# Fitting a nanobody to the strands of an Hsp20 protein

Let's begin with the surface our nanobody covers. The target is an Hsp20/alpha crystallin family protein from a Bryobacteraceae bacterium, and the site consists mostly of beta strands. Valines, leucines and a phenylalanine form a nonpolar patch, with positively charged lysines and arginines nearby.

The target sequence: MTVFLFSAPRQVAEWSPAVDIYRTVNGWILKFDLAGVRLEDVHVHFGKRCVKLSGVRRDSMLEDFCTHYSMEITYSRFERTVDLPEDLDAVKSRLEYQDGILLVRITRREEKTNE

The starting nanobody: QVQLQESGGGLVQAGGSLRLSCAASGSSVSKYVVDWDRQAPGKQRELVATIARGGITLYADSVKGRFTISRDNAKNTVYLQMNSLKPEDTAVYYCNAADELDLSEDDDYWGQGTQVTVSS

The two are predicted to dock like this:
Amino acid sequence: MTVFLFSAPRQVAEWSPAVDIYRTVNGWILKFDLAGVRLEDVHVHFGKRCVKLSGVRRDSMLEDFCTHYSMEITYSRFERTVDLPEDLDAVKSRLEYQDGILLVRITRREEKTNE
Amino acid sequence: QVQLQESGGGLVQAGGSLRLSCAASGSSVSKYVVDWDRQAPGKQRELVATIARGGITLYADSVKGRFTISRDNAKNTVYLQMNSLKPEDTAVYYCNAADELDLSEDDDYWGQGTQVTVSS
Repeated sequence: MTVFLFSAPRQVAEWSPAVDIYRTVNGWILKFDLAGVRLEDVHVHFGKRCVKLSGVRRDSMLEDFCTHYSMEITYSRFERTVDLPEDLDAVKSRLEYQDGILLVRITRREEKTNE
Repeated sequence: QVQLQESGGGLVQAGGSLRLSCAASGSSVSKYVVDWDRQAPGKQRELVATIARGGITLYADSVKGRFTISRDNAKNTVYLQMNSLKPEDTAVYYCNAADELDLSEDDDYWGQGTQVTVSS
């Protein structure tokens, strides 16, 4: 009787989500591929000149009596920092998460300094 | 069309907590992206937190881990729980509601603002 024993998956490499960055007339759109990530596990923060994305992609496979045959999907904590060439102090942001795609839309506010 | 009323501001000692409320009327708050912005004297208005229509949230790094935005659809209200307050959090806080499909500020709905003052 031969038992296939795989060690538990390990932190071989952290997953870094792919991102497309669009420059718009008055700002930016960041499109993150977060396939398989649950909404409650997504966290977004703005730094001065960056957008920081973090979270975890969980493996929801619950089959107790199978072994790994070929594994290409990374299930781990993830972080991605997207640096932008301008300050994000005075911006408006819109977030949409659908079908594993996170859209972060960034628009410059029209701010008037006192003169 | 939605009307917004902020409440919950006031004077608090550093390290204290406040909860701001943004009560909506005229429409369901769940139809909108809701932001909390703040503006301190002599500074530009800045984004503090956002809750999207689907519930995803975003925070400025300056409030990360201290502030929490949430939505209660039954009360038609968005909250900002502010913990571990610092003097630099002193500002007028505004809630803003925008249609999820519209990125223009021209169509946004704003509350009147509520003052938060954090003494050292």

Structures and outcomes alike are computed rather than measured, with each change in binding reflecting how a structure prediction model scores the interface. We number residues sequentially along each chain, without an antibody scheme, and compare every variant with the best design so far, the parent.

## 1. Asp108Gln

We start in the binder's CDR3 with Asp108Gln, which gives a large predicted loss. In the parent, Asp108 forms a salt bridge with target Lys92. Glutamine can hydrogen bond but has no charge, and the model can no longer place the binder confidently. That suggests the charge matters, and we keep aspartate.

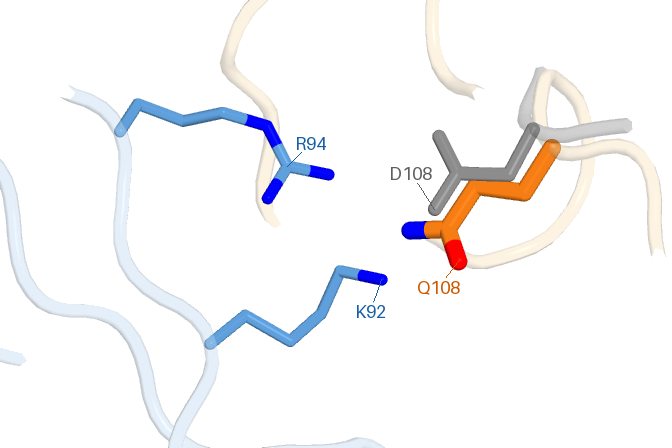
Asp108Gln near target Lys92 and Arg94, with the old side chain gray, the new one orange and target residues blue. Throughout, dashed lines are the polar contacts of just the one model drawn; the text follows the consensus of the predictions, so the two can differ.

## 2. Asp102Ser

Asp102Ser, in the same loop, is disfavored by the calculation. The aspartate only grazes target Arg94, yet with serine the binding pose becomes uncertain. Longer-range attraction to this basic surface may contribute, but the direct contacts don't explain the result. The parent stands.

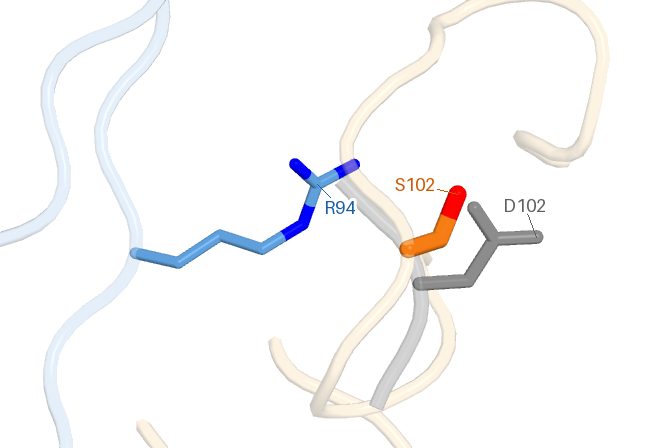
Asp102Ser beside target Arg94.

## 3. Asp35Asn/Gly55Arg/Tyr59Arg/Asp108Ser

With Asp35Asn/Gly55Arg/Tyr59Arg/Asp108Ser, predicted affinity decreases sharply. In the parent, Tyr59 makes backbone hydrogen bonds with target Val44 and Phe46 and rests against His45. Binder Asp35 and Gly55 make little or no contact, while Asp108 pairs with target Lys92.

The variant has no reliable pose, and we drop it. Removing two acids and adding two arginines probably suits a basic site poorly, though we cannot blame any single change.

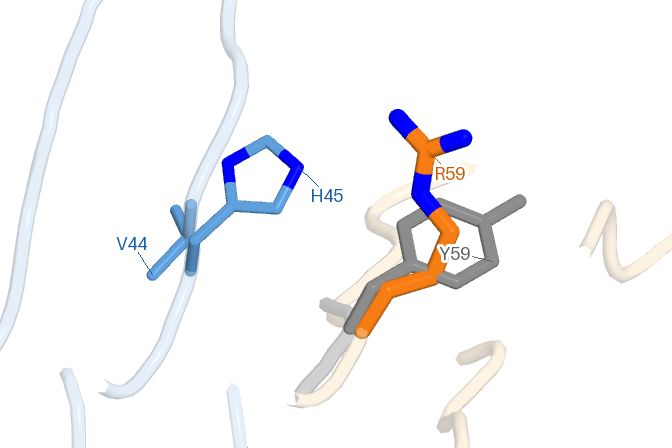
Tyr59Arg with target Val44 and His45, the variant laid onto the parent's pose.

## 4. Ile56Leu

Now to CDR2, where Ile56Leu brings a predicted gain. Both side chains nestle against target Leu39, Val42 and Leu95. They are equal in size and branch at different carbons, so the likely explanation is that leucine's shape fits this nonpolar patch better. This variant becomes the parent.

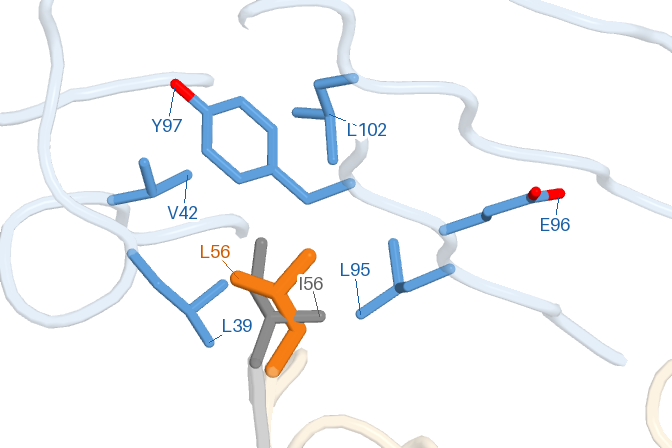
Ile56Leu among target Leu39, Val42, Leu95 and Tyr97.

## 5. Asp108Tyr

Asp108Tyr is predicted to destabilize the complex severely. A bulky, neutral ring replaces the acid that pairs with target Lys92, and the model finds no convincing arrangement. Glutamine and tyrosine differ greatly in shape, so their shared lack of charge is the simplest explanation. Asp108 stays.

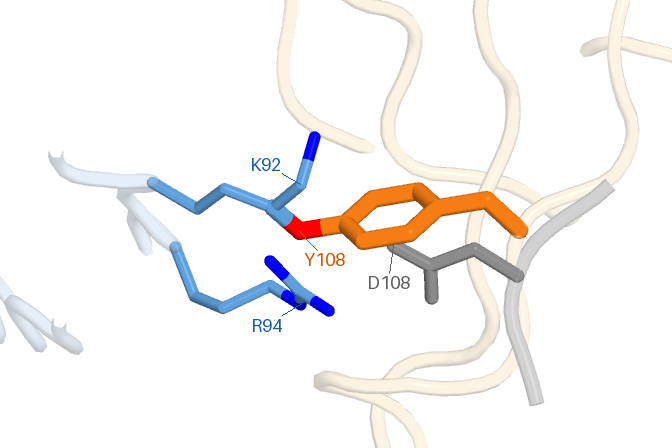
Asp108Tyr beside target Lys92 and Arg94.

## 6. Glu105Asp

Glu105Asp, in CDR3, produces a large predicted gain. The glutamate forms a salt bridge with target Arg109; the aspartate instead pairs with target Lys92 and hydrogen bonds to the backbone of Glu110. Elsewhere, binder Leu103 gains a backbone hydrogen bond to target Lys92, and framework Leu47 settles against target Val91 and Lys92.

Notice that the charge is unchanged and only one methylene is gone. The shorter acid may let the loop sit closer to the target. We carry Asp105 forward.

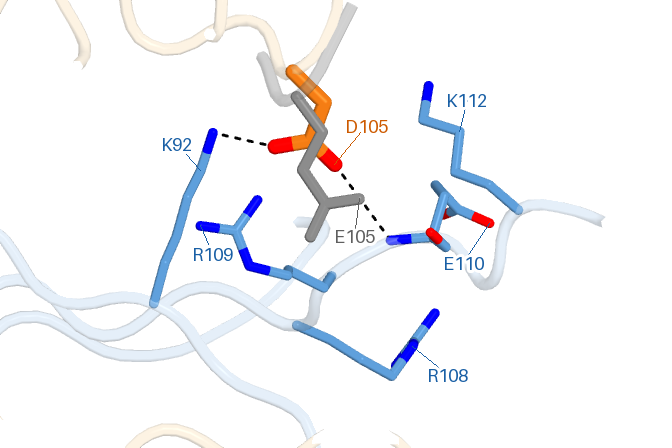
Glu105Asp with target Lys92, Arg109 and Glu110.

## 7. Leu56Ile/Thr57Ile/Asn96Thr/Glu100Asp

Leu56Ile/Thr57Ile/Asn96Thr/Glu100Asp is far inferior by the score. In the current parent, Leu56 also reaches target Tyr97, a contact isoleucine trades for target Leu102. Binder position 96 loses its hydrogen bond to target Arg109, while binder positions 57 and 100 remain marginal.

Also gone are binder Asp35's salt bridge with target Arg109 and binder Leu47's contacts with target Val91 and Lys92. Undoing the earlier leucine change and loosening the hold on Arg109 may both contribute. We retain the parent.

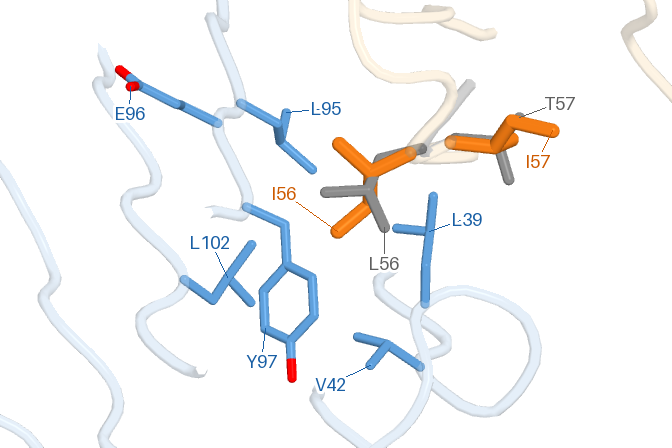
Leu56Ile/Thr57Ile near target Leu39, Val42, Leu95, Tyr97 and Leu102.

## 8. Asn96Tyr/Asp102Gln/Ser104Tyr/Asp108Trp

The calculation strongly disfavors Asn96Tyr/Asp102Gln/Ser104Tyr/Asp108Trp. In this parent, Asn96 hydrogen bonds to target Arg109, which is now also Asp108's salt bridge partner. Binder Ser104 has a backbone hydrogen bond to target Lys92, and binder Asp102 brushes target Arg94.

With three aromatic side chains added and two acids removed, no dependable pose emerges. Crowding and lost charge are both plausible causes, and none of these changes is kept.

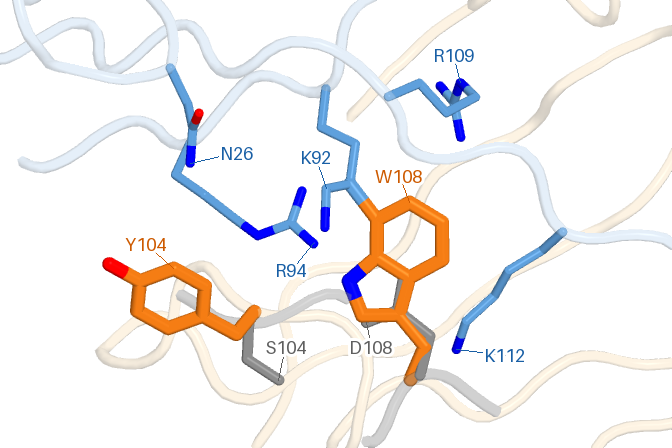
Ser104Tyr/Asp108Trp with target Lys92, Arg94 and Arg109.

## 9. Ser28Lys/Leu58Ala/Asp102Ser/Asp105Glu

For Ser28Lys/Leu58Ala/Asp102Ser/Asp105Glu, the predicted loss is large. Binder position 28 stays clear of the target. Ala58 keeps leucine's contacts with target Val44, Phe46 and Leu95 but cannot reach Ser93, and binder Glu105 returns to target Arg109, giving up Lys92 and Glu110. In the framework, Leu47 and Ala60 lose packing, and Arg45 approaches the like-charged target Arg109.

Target Arg94 does gain a backbone hydrogen bond from binder Ser102 and a salt bridge from Asp108, apparently too little to compensate. Reversing the favored change at 105 is a likely part of the cost. The parent remains.

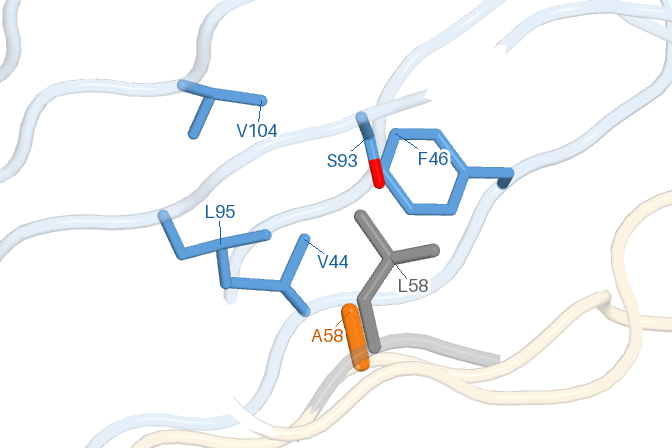
Leu58Ala facing target Val44, Phe46, Ser93 and Leu95.

## 10. Leu56Thr/Leu58Asp/Tyr59Thr/Asn96Ser

Leu56Thr/Leu58Asp/Tyr59Thr/Asn96Ser is predicted to destabilize the complex greatly. The parent's two leucines cover the target's nonpolar patch, including Leu39, Val42, Val44, Phe46 and Leu95. Binder Tyr59 lies against target His45, and binder Asn96 bonds to target Arg109.

The variant's placement is too uncertain to read new contacts. Putting polar groups, especially a charged aspartate, against a greasy surface is probably costly, although the four changes aren't separated here. We set them aside.

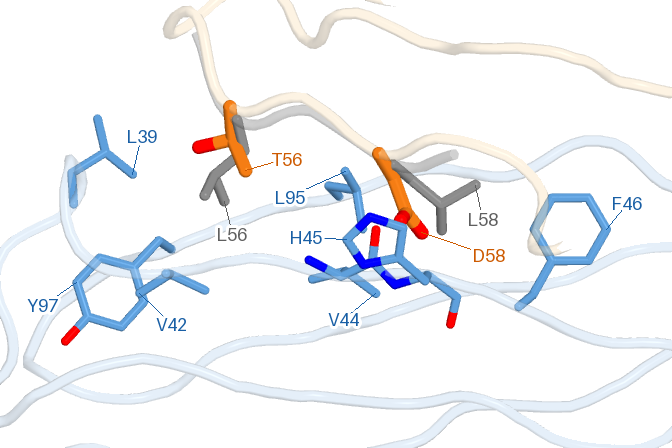
Leu56Thr/Leu58Asp laid onto the parent's pose, with target Leu39, Val42, Val44, Phe46 and Leu95.

## 11. Leu58Gln

With Leu58Gln alone, predicted affinity decreases steeply. Leucine sits against target Val44, Phe46, Ser93 and Leu95; with glutamine, the model cannot settle on a pose. Glutamine is roughly as large, but its amide would have to shed water with few polar partners in return. We infer that this position needs a nonpolar side chain, and keep leucine.

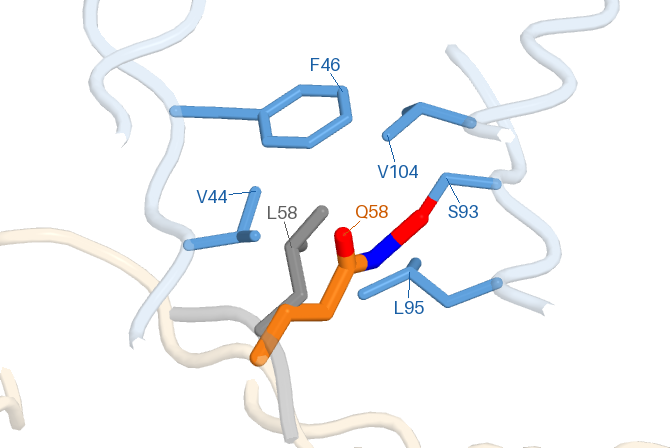
Leu58Gln among target Val44, Phe46, Ser93 and Leu95.

## 12. Leu103Phe

Leu103Phe leaves predicted affinity about where it is. The backbone hydrogen bond to target Lys92 survives, as it needs no particular side chain. The ring also lies against target Arg94 and Arg105, but extra contact need not mean a better interface. The parent keeps Leu103.

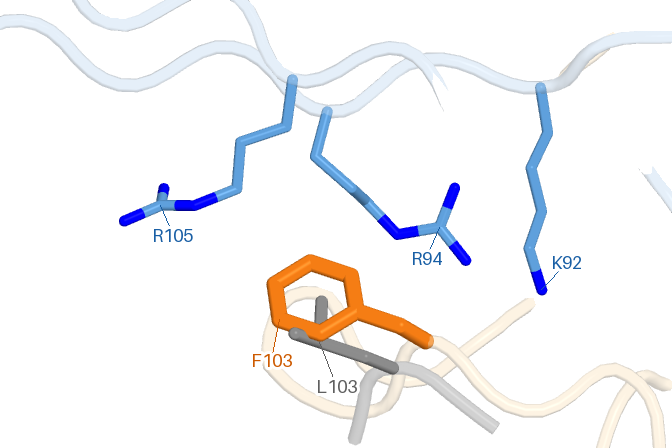
Leu103Phe with target Lys92, Arg94 and Arg105.

## 13. Asp106Ser

Asp106Ser is essentially neutral by the score. Neither side chain holds a lasting contact with the target, although binder Asp105 gains packing against target Arg109. So not every CDR3 acid is needed, and placement seems to matter more than net charge. We stay with the parent.

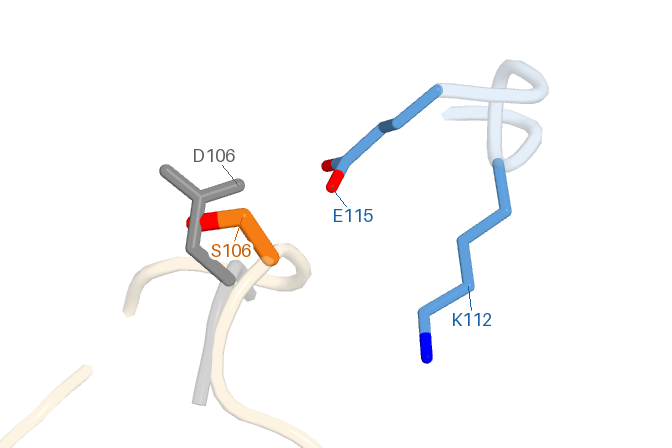
Asp106Ser with target Lys112 and Glu115.

## 14. Val33Ala/Gly54Ser/Ala98Gly/Leu101Asp

Val33Ala/Gly54Ser/Ala98Gly/Leu101Asp is predicted to stabilize the complex. Like the residues they replace, Ala33 rests on target Arg94, Ser54 skims target Leu39, Gly98 skims target Arg94, and Asp101 has no regular partner.

The differences lie elsewhere: binder Asp35 gains a salt bridge with target Arg94, while binder Ala52 leaves target Leu95. Smaller residues at 33 and 98 may give the arginine room, and another acid may suit the basic surface, but we can credit only the group. All four changes enter the parent.

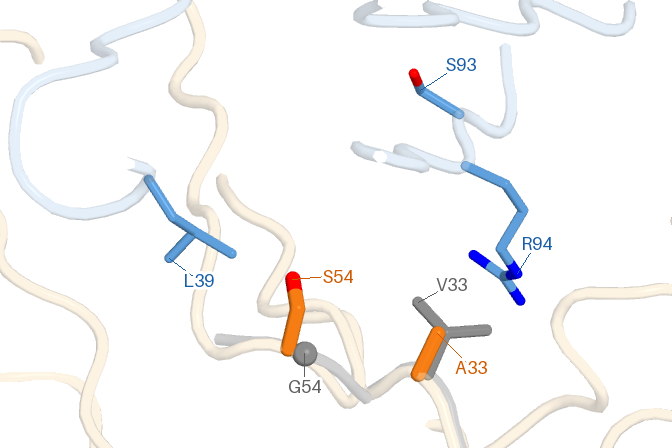
Val33Ala/Gly54Ser with target Leu39, Ser93 and Arg94.

## 15. Gly98Leu

Gly98Leu is inferior by the score. Glycine lightly touches target Arg94, whereas leucine makes only glancing contact with target Lys92 and Ser93. Meanwhile, binder Leu103 loses its packing against target Arg105. The added bulk may displace CDR3 while offering little itself, so glycine stays.

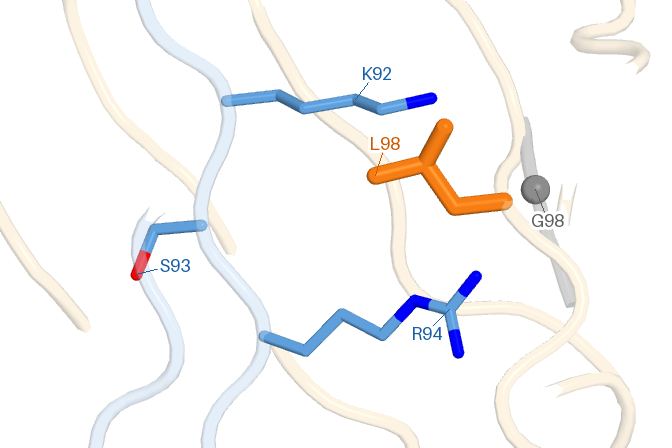
Gly98Leu beside target Lys92, Ser93 and Arg94.

## 16. Asp102Asn

Asp102Asn brings neither a predicted gain nor a loss. Both residues just brush target Lys92, and we keep the parent. Recall that serine here is disfavored in the starting design. Since asparagine is also uncharged, charge alone cannot explain both results; shape or the different parent may matter.

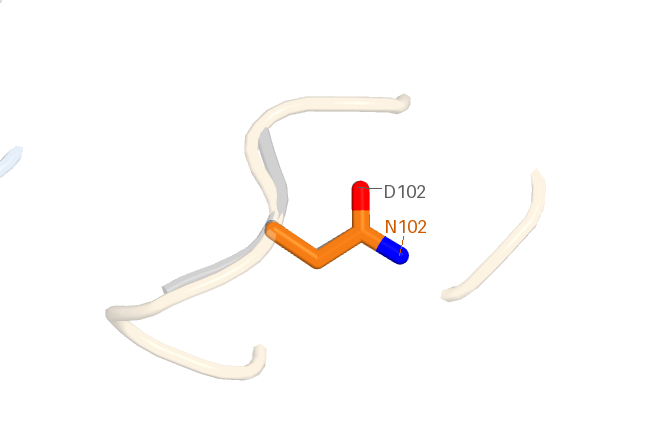
Asp102Asn, with no target residue close enough to be drawn.

## 17. Asp35Thr

Asp35Thr, in CDR1, comes out level with the parent in the calculation. Aspartate forms salt bridges with target Arg94 and Arg109, while threonine scarcely reaches Arg94. Binder Ala52 regains target Leu95, and binder Gln44 loses target Ala90. Other binder acids engage these arginines, which may make Asp35 dispensable. The parent is unchanged.

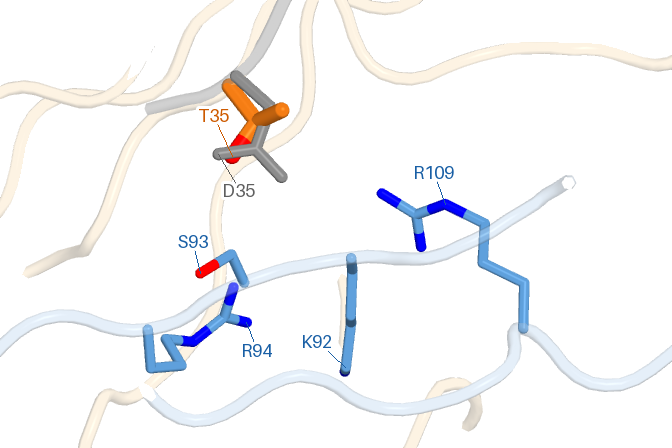
Asp35Thr with target Lys92, Ser93, Arg94 and Arg109.

## 18. Tyr59Pro

Tyr59Pro causes a large predicted loss. Proline keeps the contact with target His45 and the backbone hydrogen bond with Phe46, but loses the one with Val44. It has no backbone NH to donate, which probably disrupts the pairing with this strand.

Binder Leu58 also slips from target Ser93, binder Ala60 and Asp61 lose packing against target Phe46, and binder Arg45 nears the like charge of target Arg109. New contacts from binder Leu47 and Ala52 apparently cannot offset this. We keep tyrosine.

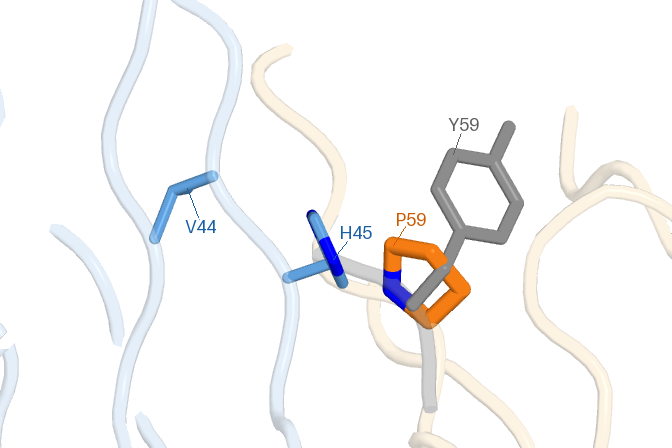
Tyr59Pro alongside target Val44 and His45.

## 19. Leu58Val

With Leu58Val, predicted affinity decreases. Valine still meets target Val44, Phe46 and Leu95 but falls short of Ser93, and binder Ala60 loses target Phe46. Target Asp89 gains a backbone hydrogen bond with binder Leu47, but also meets the like-charged binder Glu46. The penalty is milder than glutamine's, suggesting that nonpolar character helps and leucine's reach adds more. Leucine stays.

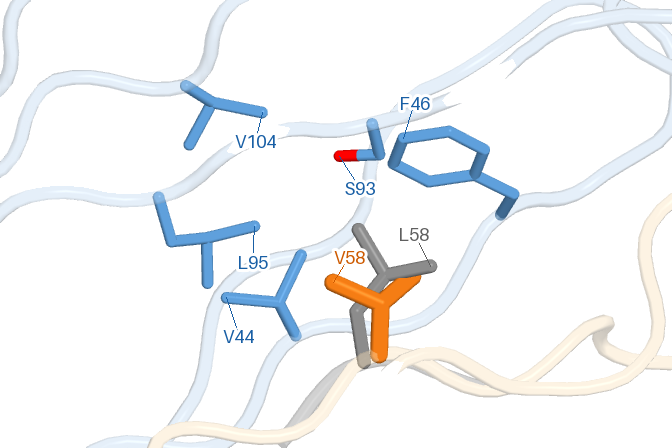
Leu58Val facing target Val44, Phe46, Ser93 and Leu95.

## What this target wants from a binder

Our best design is variant 14, which carries Ile56Leu, Glu105Asp and Val33Ala/Gly54Ser/Ala98Gly/Leu101Asp. It is far superior to the start by the score, and its interface is predicted with confidence.

Its sequence: QVQLQESGGGLVQAGGSLRLSCAASGSSVSKYAVDWDRQAPGKQRELVATIARSGLTLYADSVKGRFTISRDNAKNTVYLQMNSLKPEDTAVYYCNAGDEDDLSDDDDYWGQGTQVTVSS

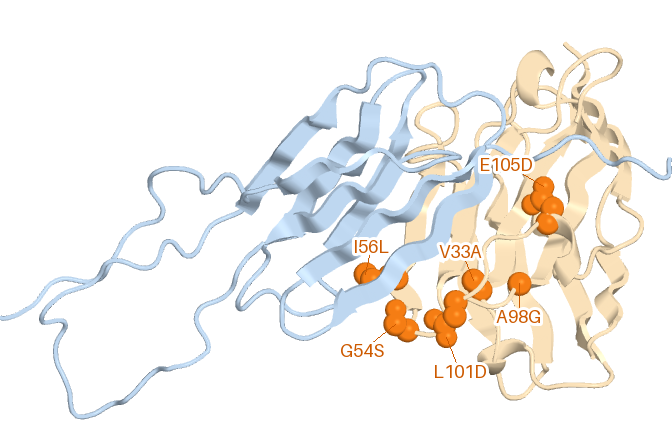
The final complex, with the target pale blue, the binder pale orange and side chains that differ from the start as orange spheres.

On the target's nonpolar patch, the predictions favor leucines at binder positions 56 and 58. Beside them, binder Tyr59 and Asp61 pair through their backbones with the target strand carrying Val44 and Phe46, so position 59 appears to need an intact backbone NH.

Against target Lys92, Arg94 and Arg109, the predictions favor well-placed acids, above all aspartates at binder positions 105 and 108. In the final model, Asp108 bridges to those basic residues, while Asp105 engages target Arg109 and the Glu110 backbone. Binder positions 35, 103 and 106 tolerate the single changes tried.

The calculations argue against polar or shortened side chains at binder position 58, proline at 59, bulk at 98, the longer acid at 105 and a neutral residue at 108.